# Reading a minibinder's interface with methyltransferase G

The starting design is a 69-residue minibinder against ribosomal RNA small subunit methyltransferase G.

Target: MGISVTDSRLSELARMIAGWPGLVAGPAEELVEDSLVLLEHLGDARRLVDVGSGGGLPGLPLKIARRDLVVTLVEADQAKAAFLVQACVRLELGGVEVLARRAEDAGRDPRYREVFDVAVARALAPMPTLVELCLPLVRVGGTLLAQKTDKEDLDAARHAIEVLGGSLESVAPARSAARNSGTVVVIRKIAPTPAAYPRRAGVPGRKPLLK

Starting binder: MKYDFGGLKVELRYDEETDSDYISVRYKSKTSLSDDELFKVFAKVIVKFGPNTFRIDPDDDDDEEEEEE

Modelled complex:
């Protein structure tokens, strides 16, 4: 039966994640499903970057559901990066790139700076930091999709969004079994990010843009 | 540098367009390596060659090349 909405690759990804205790905070199957709430926000995006991918969420579930995506997974932890490569091989997911690098370094690299149609992030950082790590990767006209809850303080991120070339477009409900109060924060890239950003590795986390 | 596991090829490659190295990972079929063995292969590659980019694609030597006579 090849017509089930549940893809066998999604179940296999969940199994692989569950095989690494503590890789994700919660039941792997529910978190894999939770990633799919982003599908309706992708539109015609082709080139996607998943920042701080960890166990491959949300990037790998999205790739499985939308095989036409060209996906870059950014994960600085070398053991997690190895897991991501392993998962792509096991799941036979081509058209994927794994950057075993910090997001700040990727955002300063001309190969990756402002080239992506969409950036996605889950459980990466509070919004001001998340925006600085992600928006430099997004092309003007592209989108940042952040999976959050209704408790996220978006006012704290207003300055960072504006400085980094973004505009808050919407906050959409996105409930799943894993996240009862889940939301997707949609930020449009409306201007280039100034060359000073992202700041050097570690600075966005230690000194978030809160003004 | 090249590793070949029958269904999996891992090679250090150079991309002239970006003037940078990357690790090419090409798969033909489900490899016989266990999940633990696969993880160890890639963990060792990352440690040996440092932070790098992995590009994962099907190993399609006879890809879409048309037959010509």
């Amino acid at each position: 039966m090849g017509i089930s909405v549940t893809d066998s690759r999604l179940s296999e990804l969940a199994r692989m994640i569950a095989g690494w205790p503590g890789l994700v905070a919660g039941p792997a199957e529910e978190l894999v499903e939770d990633s799919l709430v982003l599908l309706e926000h992708l539109g015609d995006a082709r080139r996607l970057v998943d920042v701080g991918s960890g166990g491959g969420l949300p990037g790998l579930p999205l790739k499985i559901a939308r095989r036409d995506l060209v996906v870059t997974l950014v994960e600085a932890d070398q053991a997690k990066a190895a897991f991501l490569v392993q998962a792509c091989v096991r799941l036979e997911l081509g058209g994927v790139e794994v950057l075993a690098r910090r997001a700040e370094d990727a955002g300063r690299d001309p190969r990756y700076r402002e080239v992506f149609d969409v950036a996605v992030a889950r459980a990466l950082a509070p919004m001001p930091t998340l925006v600085e790590l992600c928006l430099p990767l997004v092309r003007v006209g592209g989108t940042l999709l952040a999976q959050k809850t209704d408790k996220e303080d978006l006012d704290a991120a207003r300055h960072a969004i504006e400085v980094l070339g973004g505009s808050l477009e919407s906050v959409a409900p996105a409930r799943s079994a894993a996240r009862n109060s889940g939301t997707v924060v949609v930020i449009r890239k409306i201007a280039p990010t100034p060359a000073a950003y992202p700041r050097r590795a570690g600075v966005p986390g230690r000194k978030p843009l809160l003004k | 540098m090249k590793y070949d596991f029958g269904g999996l090829k891992v090679e250090l490659r150079y991309d002239e367009e970006t003037d940078s190295d990357y690790i090419s990972v090409r798969y033909k079929s489900k490899t016989s390596l266990s999940d633990d063995e696969l993880f160890k292969v890639f963990a060792k590659v990352i440690v040996k060659f440092g932070p790098n980019t992995f590009r994962i694609d099907p190993d399609d030597d006879d890809d879409e090349e048309e037959e010509e006579e």

The binder's first helix lies against the target helix spanning Q78 to R90, while its fourth strand pairs with the target strand from G95 to L99. All structures and binding outcomes here are computed, and none has been tested experimentally.

Each candidate makes substitutions in the parent, the best design so far. Target residues are labelled as such; all others are the binder's.

## The helix face and its neighboring strands

Problem: Helix residue F39 packs against target W20, A79, A82 and F83. Suppose F39W were present. Would predicted binding be poorer?

Solution: Yes, poorer. Tryptophan keeps those neighbors and adds target Q86, so lost contacts are not the explanation. Its larger ring may fit less comfortably.

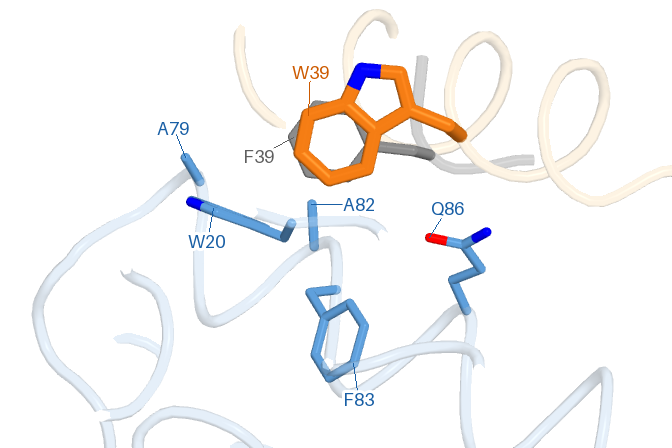
F39W beside target W20, A79, A82, F83 and Q86, with the old side chain gray, the new one orange and target residues blue. Only one of the repeated predictions is pictured each time, with dashes for its possible hydrogen bonds; a bond that most other predictions lack is treated as absent in the text.

Problem: Helix residue D35 forms a salt bridge with target R90 and a backbone hydrogen bond to target Q86. Strand residue I56 packs on target V85 and C88. True or false: D35S/I56V is predicted to outperform the parent.

Solution: False, it should underperform. S35 offers only a hydrogen bond to target R90, and V56 keeps its strand pairing but no longer reaches target V85. Either loss could matter.

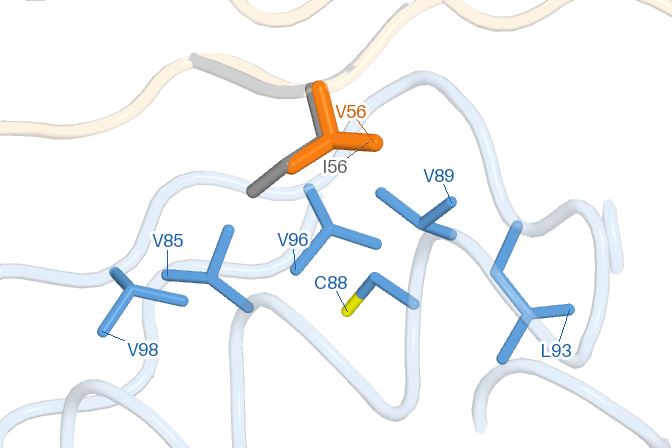
I56V among target V85, C88, V96 and V98.

Problem: Y27, in the third strand, lies against target E92 to G94 and hydrogen-bonds to that loop's backbone. Helix residue I46 touches target Q78, A81 and A82. Is Y27V/I46V a predicted help, a hindrance or neither?

Solution: A large hindrance. V46 keeps its partners, but V27 trades the loop for target V89, and D57 loses its bond to target G95. Losing tyrosine's reach and hydroxyl is a plausible cause, though neither substitution is isolated.

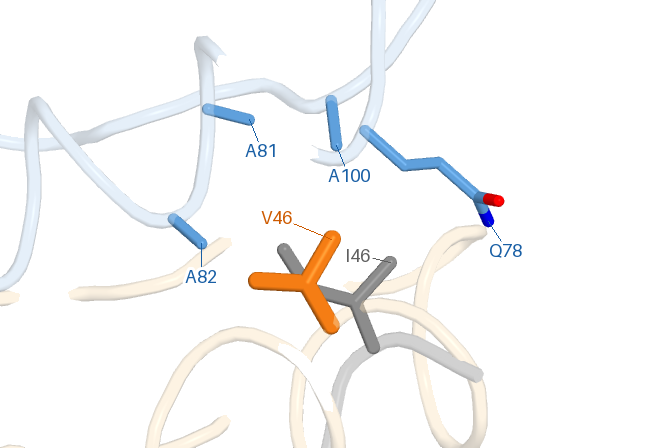
I46V near target Q78, A81 and A82.

Problem: Strand residue F54 packs on target V85 and pairs with the backbone of target V98. Loop residue D62 has no steady contact. Would F54M/D62E make a poorer binder in the model?

Solution: No, a better one, and it becomes the parent. M54 preserves both interactions and E62 remains unengaged. L38 gains target R90, while N52 loses its bond to target A100. Flexible methionine may settle more easily here, but the credit belongs to the pair.

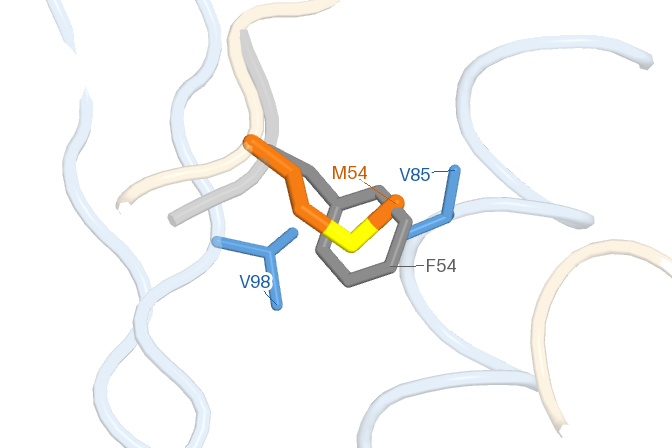
F54M beside target V85 and V98.

Problem: S20, in the third strand, hydrogen-bonds to target R111, and F39 sits against target W20, A79, A82 and F83. True or false: S20E/F39V should outperform the parent in predicted binding.

Solution: False, it falls far short. E20 touches target R111 but forms neither a hydrogen bond nor a salt bridge. V39 reaches only target Q86, probably leaving the hydrophobic patch uncovered.

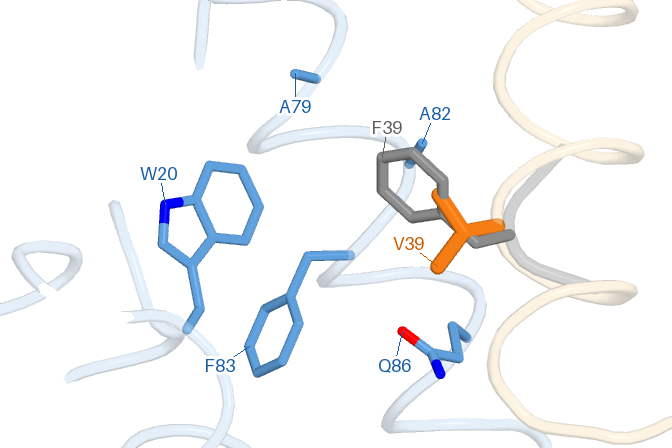
F39V with target W20, A79, A82, F83 and Q86.

Problem: What is your verdict on F39V alone, at that same patch: a predicted help, a hindrance or neither?

Solution: A hindrance. Valine again touches only target Q86, and L38 loses target R90. With tryptophan also unfavorable, phenylalanine seems well sized. This milder drop suggests that S20E added harm in the previous candidate.

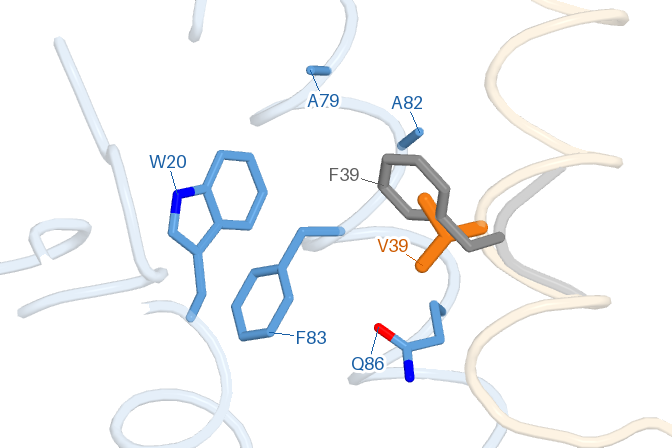
F39V alone, facing target W20, A79, A82, F83 and Q86.

## Around the target's helix end and adjoining loop

Problem: The backbone of loop residue L33 bonds to target R90, and M54 rests on target V85. Suppose L33A/M54E were present. Would modelled binding suffer?

Solution: Yes, greatly. No reliable bound arrangement emerges, so new contacts cannot be read. A charge beside hydrophobic target V85 could be costly, as could shortening L33.

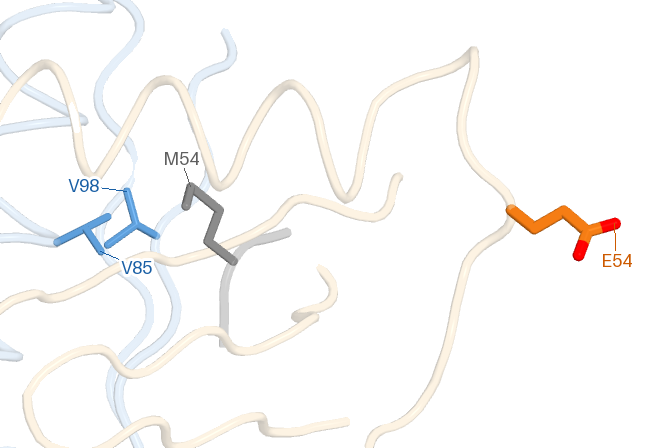
M54E, overlaid on the parent's pose, near target V85 and V98.

Problem: P58, in the fourth strand, only grazes target G94. True or false: P58R is expected to bind better than the parent.

Solution: False, it is expected to bind far worse. R58 gains a salt bridge with target E92, and I56 adds target V96, so the contacts do not explain the drop. Proline's rigidity may help shape the backbone.

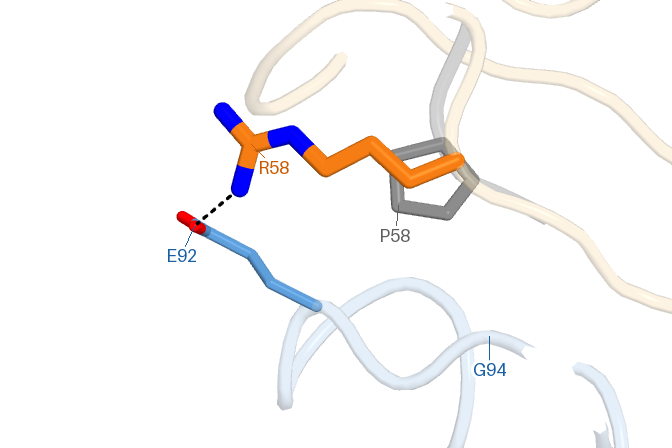
P58R near target E92 and G94.

Problem: D35 bonds to target Q86 through its backbone and pairs its charge with target R90. Does the model make D35H a help, a hindrance or neither?

Solution: A large hindrance. The backbone bond survives, but the salt bridge disappears, along with L33's bond to target R90 and L38's packing on target V89. Both replacements tried at 35 remove a negative charge, which probably steadies this region.

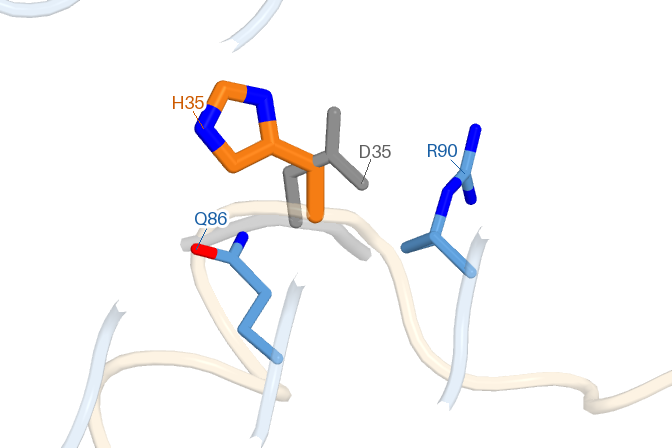
D35H beside target Q86 and R90.

Problem: L33 bonds to target R90 through its backbone, and P58 skims target G94. Would L33T/P58V weaken predicted binding?

Solution: Yes, sharply. T33 keeps the bond and V58 touches target E92, but Y27 loses its bond to that glutamate's backbone, and L38 leaves target Q86 and V89. Proline may again be missed, though L33T could contribute.

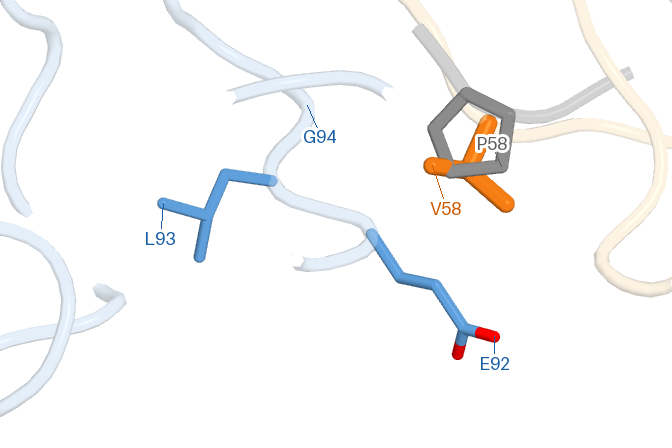
P58V beside target E92, L93 and G94.

## The paired strand and its surroundings

Problem: M54 packs on target V85, and its strand neighbor R55 forms a salt bridge with target E97. True or false: M54G/R55L outperforms the parent in the model.

Solution: False, it does far worse, with no dependable placement on the target. Glycine removes hydrophobic bulk and may loosen the strand, while leucine cannot pair charges. Their separate effects are unknown.

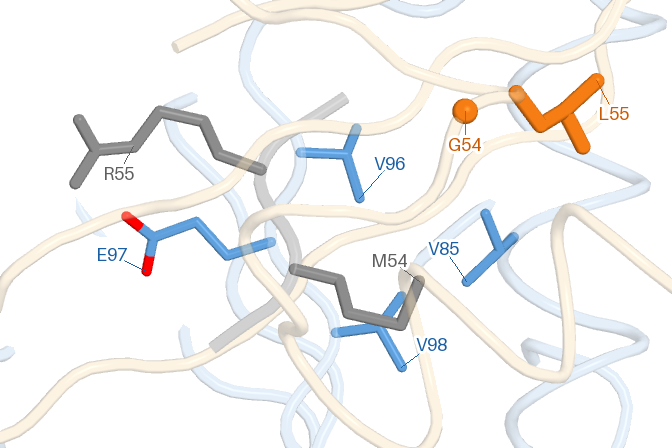
M54G/R55L, overlaid on the parent's pose, along target V85, V96, E97 and V98.

Problem: Loop residue S29 brushes target E92, while F39 covers the patch around target W20 and F83. Is S29T/F39E a predicted help, a hindrance or neither?

Solution: A large hindrance. T29 remains peripheral, E39 only skims target W20, A82 and Q86, and L38 loses target V89. Glutamate probably suits this nonpolar patch poorly, although it is not tried alone.

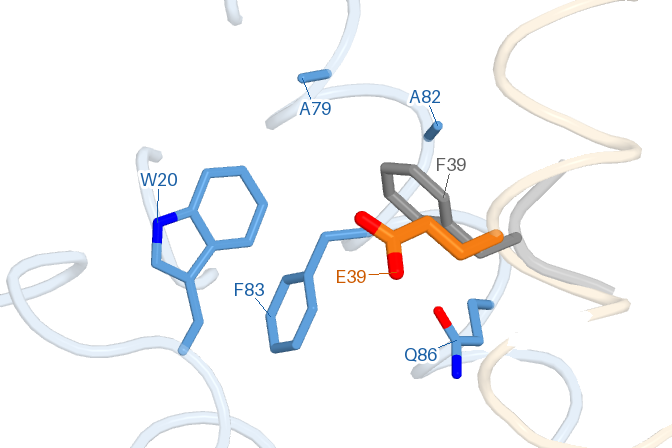
F39E facing target W20, A79, A82, F83 and Q86.

Problem: T53, in the loop before the fourth strand, packs on target E97 and hydrogen-bonds to target Y112. Suppose T53G were present. Would computed binding be poorer?

Solution: No, better, and this candidate becomes the parent. G53 barely meets the target, and S20's bond to target R111 and L38's contact with target R90 disappear. However, G50 now pairs with the backbone of target A100, P51 packs on target R101, and N52's backbone bonds to target R111. Glycine's freedom probably lets these neighbors settle closer.

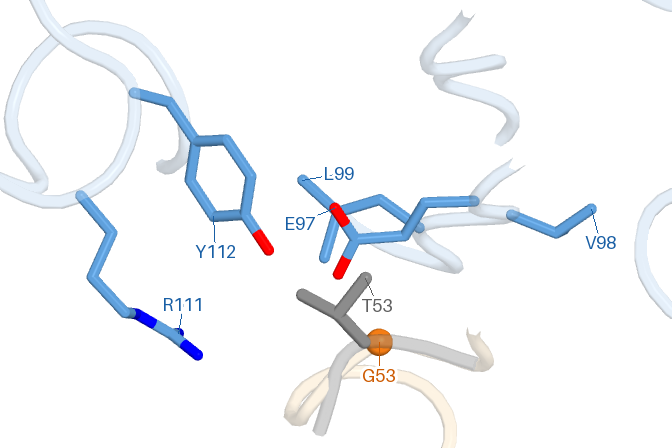
T53G near target E97, V98, L99, R111 and Y112.

## The helix and its flanking loops

Problem: Loop residue T18 touches target R111, and P51, near the helix's end, touches target R101. True or false: T18Q/P51Y is predicted to beat the parent.

Solution: False, it fares far worse and yields no trustworthy complex. Tyrosine could disturb the turn out of the helix, or glutamine could crowd target R111, but no contacts are available to decide.

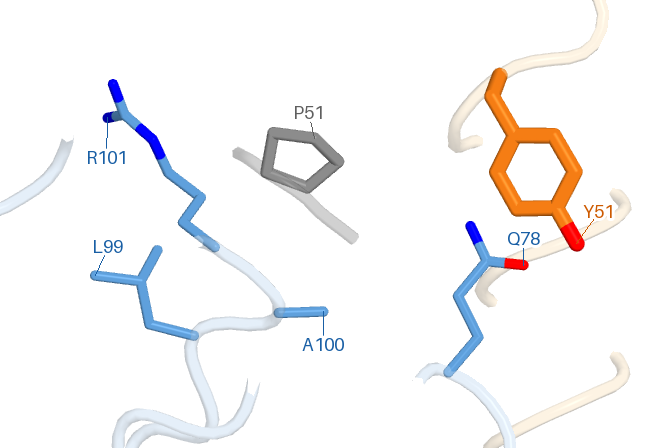
P51Y, overlaid on the parent's pose, near target Q78, L99, A100 and R101.

Problem: S29 lightly touches target E92, and helix residue F42 spans target A82, V85, Q86 and V89. What is your verdict on S29Y/F42L for predicted binding?

Solution: A large hindrance. Y29 stays marginal and L42 loses target V89. Y27's bond shifts from target G94 to L93, and I56 loses target V96. Leucine may be too small for this surface, though S29Y may share responsibility.

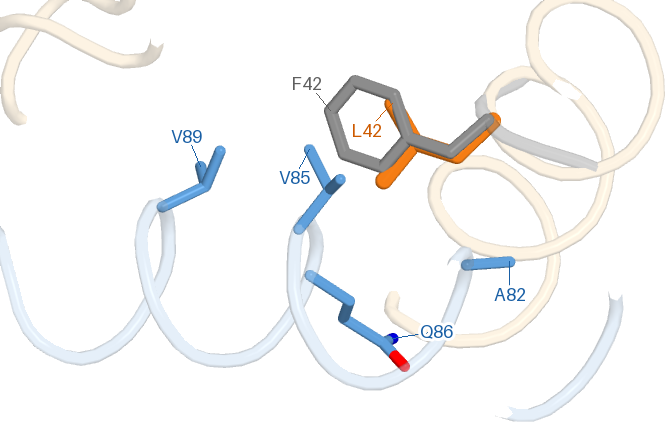
F42L against target A82, V85, Q86 and V89.

## What this target wants

The best design carries T53G/F54M/D62E. It has a confidently modelled interface and is predicted to bind far better than the start.

Final binder: MKYDFGGLKVELRYDEETDSDYISVRYKSKTSLSDDELFKVFAKVIVKFGPNGMRIDPDDDEDEEEEEE

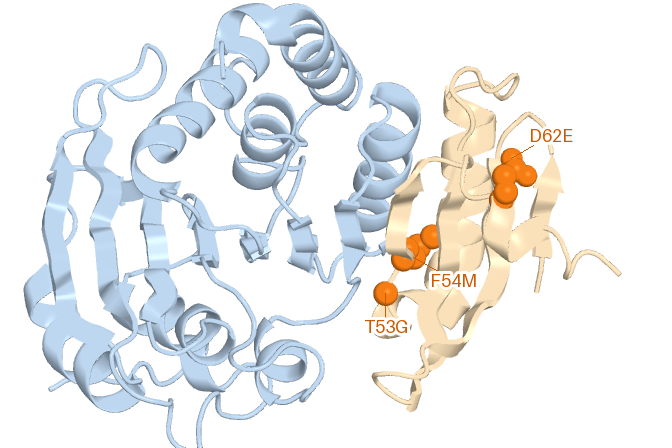
The final complex, with the target pale blue, the binder pale orange and side chains that differ from the start as orange spheres.

The predictions favor hydrophobic cover of the target helix by L38, F39, F42 and I46. Position 39 prefers phenylalanine to either tryptophan or valine. At the helix's end, they favor a negative D35 facing target R90, with Y27 bonding to the adjoining loop.

Along the strand, they favor backbone pairing supported by hydrophobic M54 and I56, with positive R55 opposite target E97. Flexible G53 before that strand and rigid P58 at its end are both preferred. The side-chain preferences at 27, 42, 46 and 54 to 56 are less certain because they come from paired substitutions, and L38 is never varied.

The models argue against putting charge on the hydrophobic patches, shrinking the side chains that cover them, or replacing P58 to gain a peripheral contact.